Client: What surface does this minibinder cover?

Consultant: A patch of helices, strands and loops, mixing nonpolar and polar side chains, on the PLD phosphodiesterase domain of Escherichia coli PssA, or CDP-diacylglycerol--serine O-phosphatidyltransferase. All structures and outcomes here are computed, not measured.

Client: The target sequence is: VDFFYAPADFRETLLEKIASAKQRICIVALYLEQDDGGKGILNALYEAKRQRPELDVRVLVDWHRAQRGRIGAAASNTNADWYCRMAQENPGVDVPVYGVPINTREALGVLHFKGFIIDDSVLYSGASLNDVYLHQHDKYRYDRYHLIRNRKMSDIMFEWVTQNIMNGRGVNRLDDVNRPKSPEIKNDIRLFRQELRD

The starting binder is: SRRRAERRIRRLIRRLRAGESLEALVDELERSARSRREREIASLAMLALFIYKVMGTSEREAVDIFLEVVDEVMAQ

The predicted pose of the binder on its target:
Amino acid sequence: VDFFYAPADFRETLLEKIASAKQRICIVALYLEQDDGGKGILNALYEAKRQRPELDVRVLVDWHRAQRGRIGAAASNTNADWYCRMAQENPGVDVPVYGVPINTREALGVLHFKGFIIDDSVLYSGASLNDVYLHQHDKYRYDRYHLIRNRKMSDIMFEWVTQNIMNGRGVNRLDDVNRPKSPEIKNDIRLFRQELRD
Amino acid sequence: SRRRAERRIRRLIRRLRAGESLEALVDELERSARSRREREIASLAMLALFIYKVMGTSEREAVDIFLEVVDEVMAQ
Repeated sequence: VDFFYAPADFRETLLEKIASAKQRICIVALYLEQDDGGKGILNALYEAKRQRPELDVRVLVDWHRAQRGRIGAAASNTNADWYCRMAQENPGVDVPVYGVPINTREALGVLHFKGFIIDDSVLYSGASLNDVYLHQHDKYRYDRYHLIRNRKMSDIMFEWVTQNIMNGRGVNRLDDVNRPKSPEIKNDIRLFRQELRD
Repeated sequence: SRRRAERRIRRLIRRLRAGESLEALVDELERSARSRREREIASLAMLALFIYKVMGTSEREAVDIFLEVVDEVMAQ
């Protein structure tokens, strides 16, 4: 187990783990922004998949947030637009970015986890768990970043994300230009949110 | 000191193995963890509690994972 207290050290470790991944990468976050940090991560995912086409790569982010317009930007400049451009620029290299359709109030346990499952390792931000779990304690926690090498933990988290989140109703690929519009899947979104509450 | 923190952590581990709840351990560490080592273990305990409460494993499975990871940390 490694503990990191600087974001730069965590980022460096994350990019190294992505580049050396052999079996699977599953990223769960509220958003993947097209800034220097997010571009570095998405570029690394495409490069890893290009080098190892059998690598299982999955990204899960919030459906609605990825499709918000940016102030002062061109109309087609959302994070989802960026995901689509990356897919178009890398034909034959499959890096799906799934949009999970939950709102901020309902996302307390799901996307605030902000975890990276890479082979038998789990990388995560401890602050994310404070927001999700410790909400009922009203306590600030100041742990930072962790790399945990544990197969059981990695398998449990990967299985939970794939079975309960990724396969949910109304979950669609944001990197697909033909993806449905939110009104077209309104009922699926409502049912998905109900299933998460249960 | 690190030696004092590690003795305390080993005592908490024994209490956990004896049947004390994972949530009670997290609560105690949050109230009283002062050293870096104690805060590191508290963070791992919170992750284990997340696995139990949010991901819906049994408490025993979450505890077993926590103990596996903590044994690794304490051997370093």

What do binder replacements V26A and F50I do to affinity?

Consultant: Predicted affinity holds steady, so the start remains the template, our best design so far. Position 26 has no steady target contact either way. F50, on binder helix 3, rests against target F113 and L129, whereas the smaller isoleucine only grazes F113 and Y124. The binder shifts, and new contacts from its helix 2 may compensate.

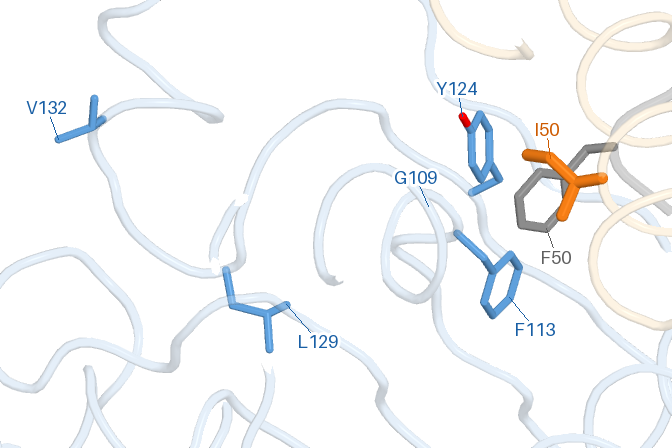
F50I is shown near target F113, Y124 and L129, with the old side chain gray, the new one orange and target residues blue. In every panel, a dashed line is a polar contact in that particular model; the description keeps to bonds found in a majority of the models.

Client: Assess whether L12Y with E23A is likely to gain or lose affinity.

Consultant: Likely neither; the prediction is about level, and the template stays. Neither position, on binder helices 1 and 2, steadily touches the target before or after, which may explain it.

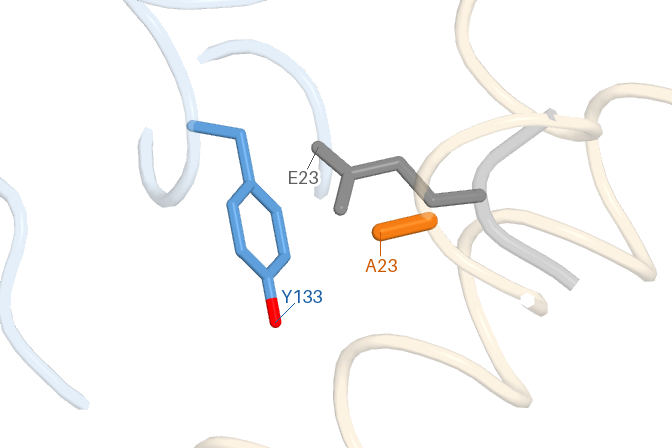
E23A is shown with target Y133.

Client: Assuming a variant with L47V and F50I were built, would it beat the template?

Consultant: By a slight predicted margin, yes, and both replacements carry forward. On binder helix 3, V47 keeps leucine's contacts with target Y124, L129 and M153 but loses M157. I50 trades target F113 and L129 for V132, while binder I51 and M55 gain target I156. Smaller side chains may let the helix settle better.

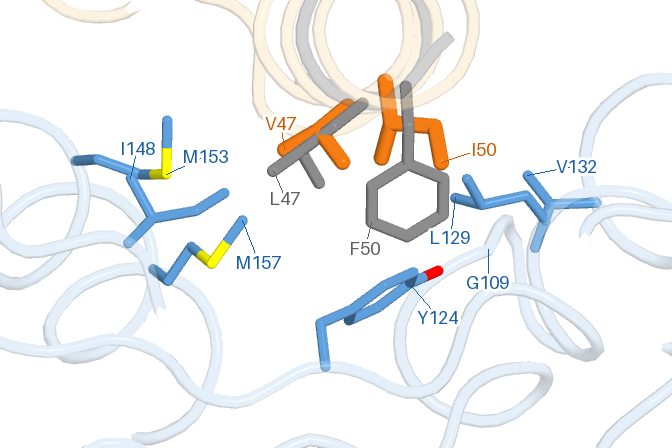
L47V and F50I are shown among target Y124, L129, V132 and M153.

Client: If we swap in V54I and V69Y, does the binder hold on differently?

Consultant: Yes, its predicted hold is far weaker, so neither is kept. In the template, V54 touches target W160, and V69, on helix 4, meets target V1, I148 and N150. The variant cannot be placed reliably. Crowding by tyrosine is plausible, but either replacement could be responsible.

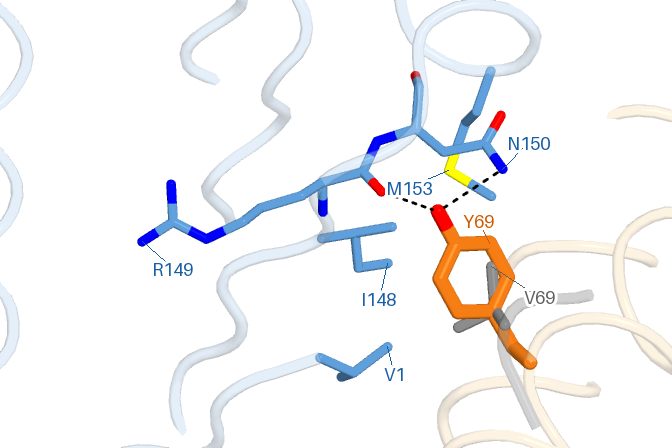
V69Y is shown with target V1, I148 and N150.

Client: What do R39I and L44W do to affinity?

Consultant: They lower it sharply in the prediction, and both are dropped. On binder helix 3, position 39 leaves the like-charged target R144 for L134, Y142 and D143. L44 lies against target F3 and I148, whereas tryptophan loses F3 and spreads across Y124, H146, L147, I148 and M153. The binder shifts, and its E40 loses a hydrogen bond to target Y5. The bulky ring may force a poorer fit.

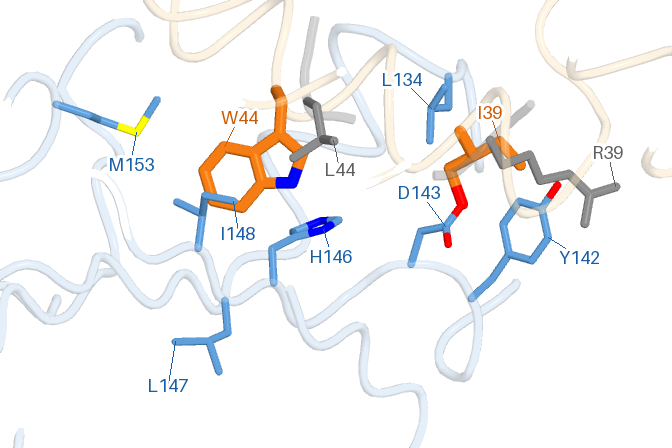
L44W and R39I are shown with target L134, Y142, H146 and I148.

Client: Is E30L with E72I likely to gain or lose affinity?

Consultant: It is predicted to lose, so the template stands. On binder helix 2, L30 turns glancing contacts with target L134 and Y142 into packing and adds Y140. On helix 4, however, E72 hydrogen-bonds to the backbone of target V1, which an isoleucine side chain cannot do. That loss may outweigh the added packing.

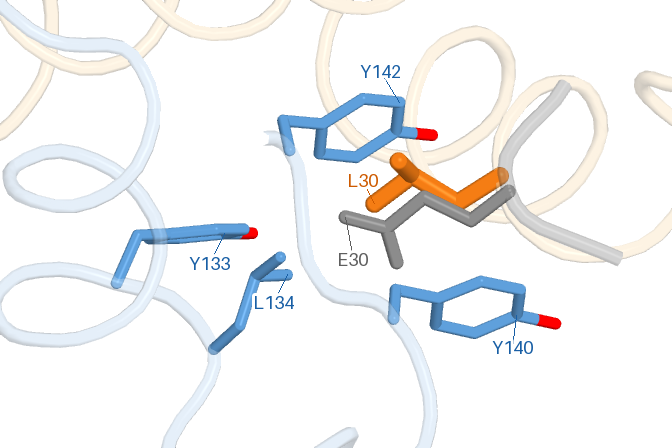
E30L is shown with target L134, Y140 and Y142.

Client: Would a variant with R36V, R39L and S43I beat the template?

Consultant: Probably not; it falls short in the prediction and is set aside. Binder R36 and R39 lean on target Y5 and R144 respectively, which their replacements merely brush. I43 contacts target F3, R144 and H146 but forfeits serine's hydrogen bond to H146, and the binder moves. This stretch of helix 3 may need some polarity.

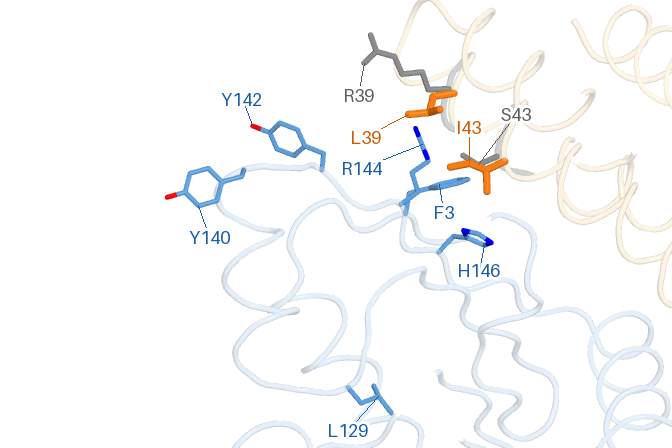
S43I and R39L are shown with target F3, R144 and H146.

Client: If we swap in S43H, V47Y and M55Y, does the hold change?

Consultant: Yes, the modelled hold is much weaker, and none is retained. H43 touches target G126, R144 and H146 without serine's hydrogen bond. Y47 bonds to target H146 and exchanges M153 for I148. Y55 adds target F113 to methionine's I156, M157 and W160, while binder M46 loses target L129. These contacts hardly explain so large a drop, though three new rings may fit poorly.

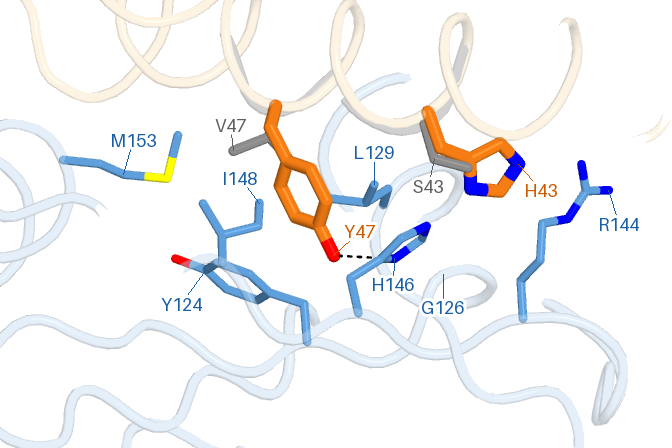
V47Y and S43H are shown with target Y124, L129, R144 and H146.

Client: What do E40I, M55S and E68D do to affinity?

Consultant: Predicted affinity falls steeply, leaving the template unchanged. No dependable bound arrangement emerges, so only the old contacts offer clues. Isoleucine cannot reproduce E40's hydrogen bond to target Y5. Serine offers little to cover target I156, M157 and W160. The shorter aspartate may miss E68's hydrogen bond to target N150 and salt bridge with K152.

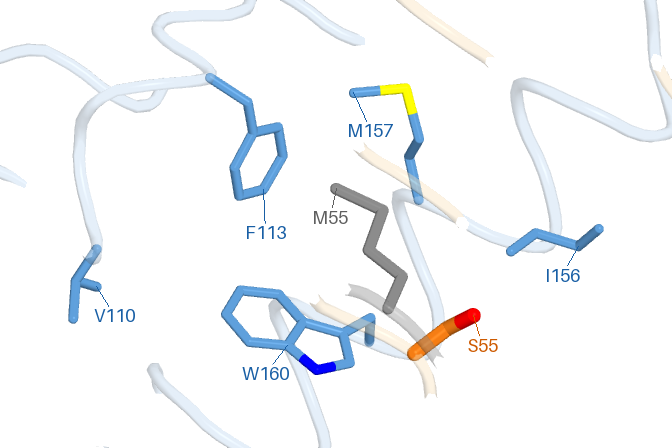
M55S is shown with target I156, M157 and W160.

Client: Assess the round with V26A, R39Q and V69L.

Consultant: It is predicted to gain affinity and becomes the template. Binder Q39 hydrogen-bonds to target R144, where arginine puts two positive charges together. L69 keeps valine's partners, target V1, I148 and N150, and position 26 still makes no lasting contact. Relief of repulsion is a reasonable explanation, although this round does not isolate it.

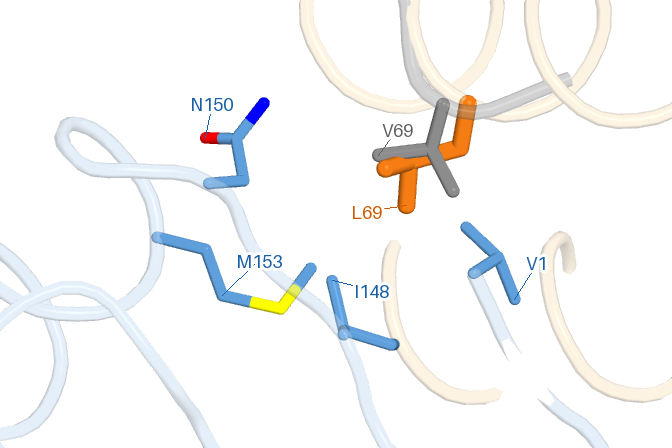
V69L is shown with target V1, I148 and N150.

Client: If built, would a variant with S43E and S58P beat that template?

Consultant: Most likely, yes; predicted binding improves, and both carry forward. In this template S43 only skims target F3, L129 and H146. Glutamate reaches farther, forming a salt bridge with target R144 and a hydrogen bond to H146. Binder loop position 58 has no steady contact either way, so charge pairing seems the likelier cause, though proline could stiffen the loop.

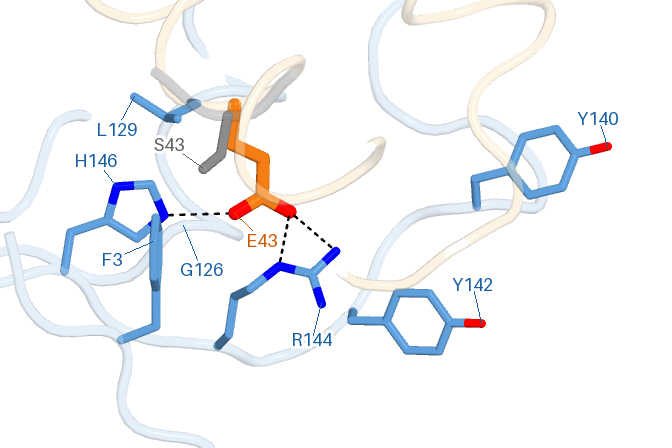
S43E is shown with target R144 and H146.

Client: With Q39R and M55P swapped in, does the binder hold on differently?

Consultant: Yes, it is expected to hold far less well, so both are discarded. R39 gives up glutamine's bond to target R144 and meets Y142. P55 loses target I156 and M157 and scarcely reaches W160. The binder shifts, and its E43 loses the salt bridge. Proline may distort helix 3, and the restored positive charge may also hurt.

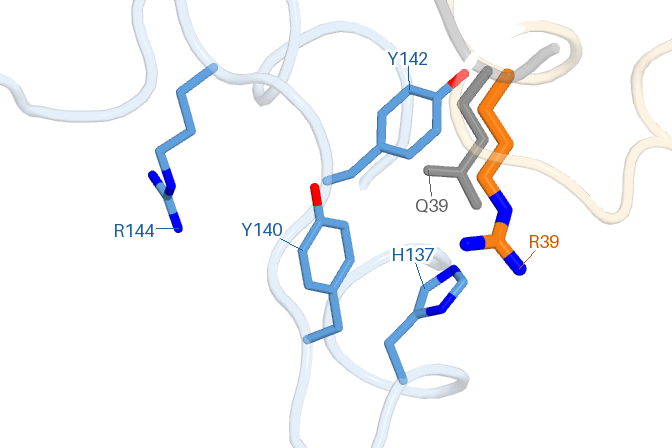
Q39R is shown with target Y142 and R144.

Client: What do E43Q and E68R do to affinity?

Consultant: They lower computed affinity and are not kept. Neutral Q43 still bonds to target H146 and adds backbone hydrogen bonds, but loses the salt bridge with R144. R68 loses both glutamate's bond to target N150 and its bridge with K152. Together they suggest that pairing with these positive residues matters.

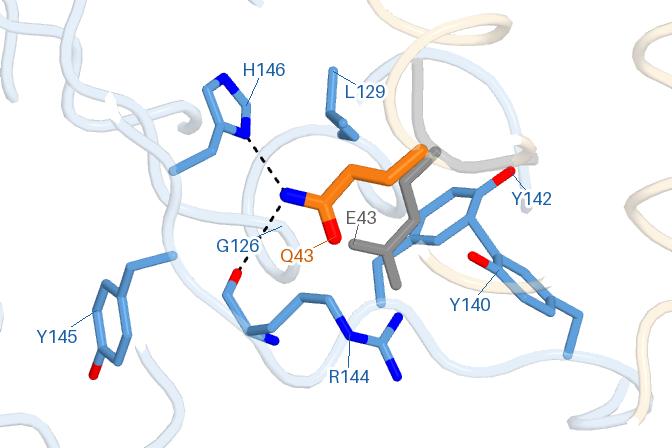
E43Q is shown with target Y140, R144 and H146.

Client: Is the combination of D27Q, E30Y and E40M likely to gain or lose?

Consultant: Likely neither; predicted affinity holds, as does the template. Binder position 27 has no steady contact before or after. Y30 removes a negative charge near target D138, packs against L134, Q136 and Y142, and hydrogen-bonds to N130, Q136 and the Y140 backbone. M40 keeps target F3 but loses the bond to Y5. Gains and losses may cancel.

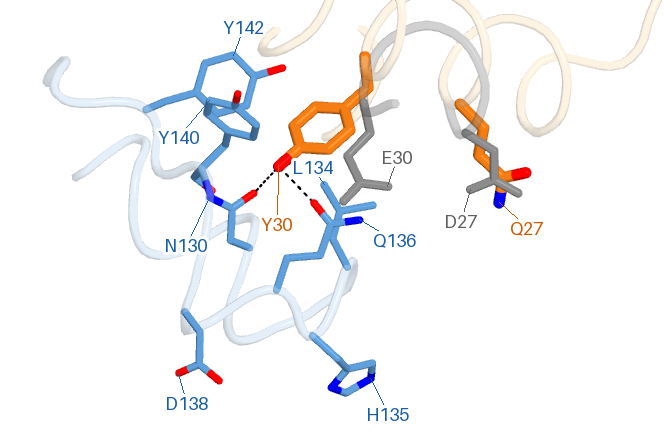
E30Y and D27Q are shown with target N130, Q136, D138 and Y142.

Client: Would a variant with R36F, Q39F and T57F beat the template?

Consultant: Probably not; they are predicted to be about even, so the template stays. F36 keeps target Y5 and adds Y142. F39 exchanges the hydrogen bond to target R144 for packing against it and Y140. In the binder loop, F57 firms up a faint contact with target I156. Binder M46 and I50 lose target Y133, perhaps offsetting these additions.

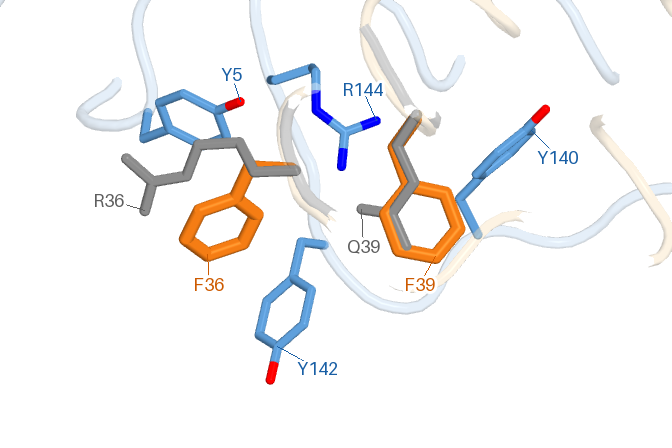
Q39F and R36F are shown with target Y5, Y140, Y142 and R144.

Client: Which design is best overall?

Consultant: The one carrying V26A, R39Q, S43E, L47V, F50I, S58P and V69L. Its interface is confidently modelled, and its predicted binding is far better than the start's. Its sequence is: SRRRAERRIRRLIRRLRAGESLEALADELERSARSRREQEIAELAMVALIIYKVMGTPEREAVDIFLELVDEVMAQ

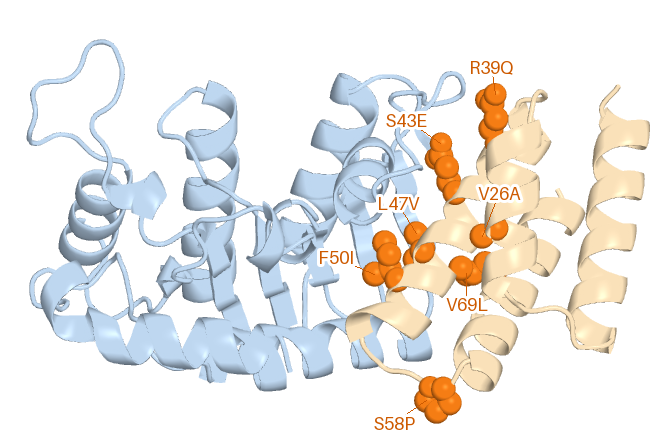
The final complex is shown with the target pale blue, the binder pale orange and side chains that differ from the start as orange spheres.

Client: So what does this target want from a binder?

Consultant: The predictions favor a nonpolar center of moderate size: binder M46, V47 and I50 around target L129, with I51 and M55 over target I156 and M157. Binder L44, L69 and V73 extend that cover toward target V1, F3 and I148.

Around it, they favor matched polar partners: neutral Q39 and acidic E43 at target R144, E68 at target N150 and K152, and E72 at the target's V1 backbone. Binder E40 bonds to target Y5, though one variant stays level without that bond.

They disfavor combinations that put large rings at binder positions 44, 47 or 69, place serine or proline at 55, or remove the salt bridges. Because the replacements come in groups, each preference is an inference, and extra contacts alone do not ensure better predicted binding.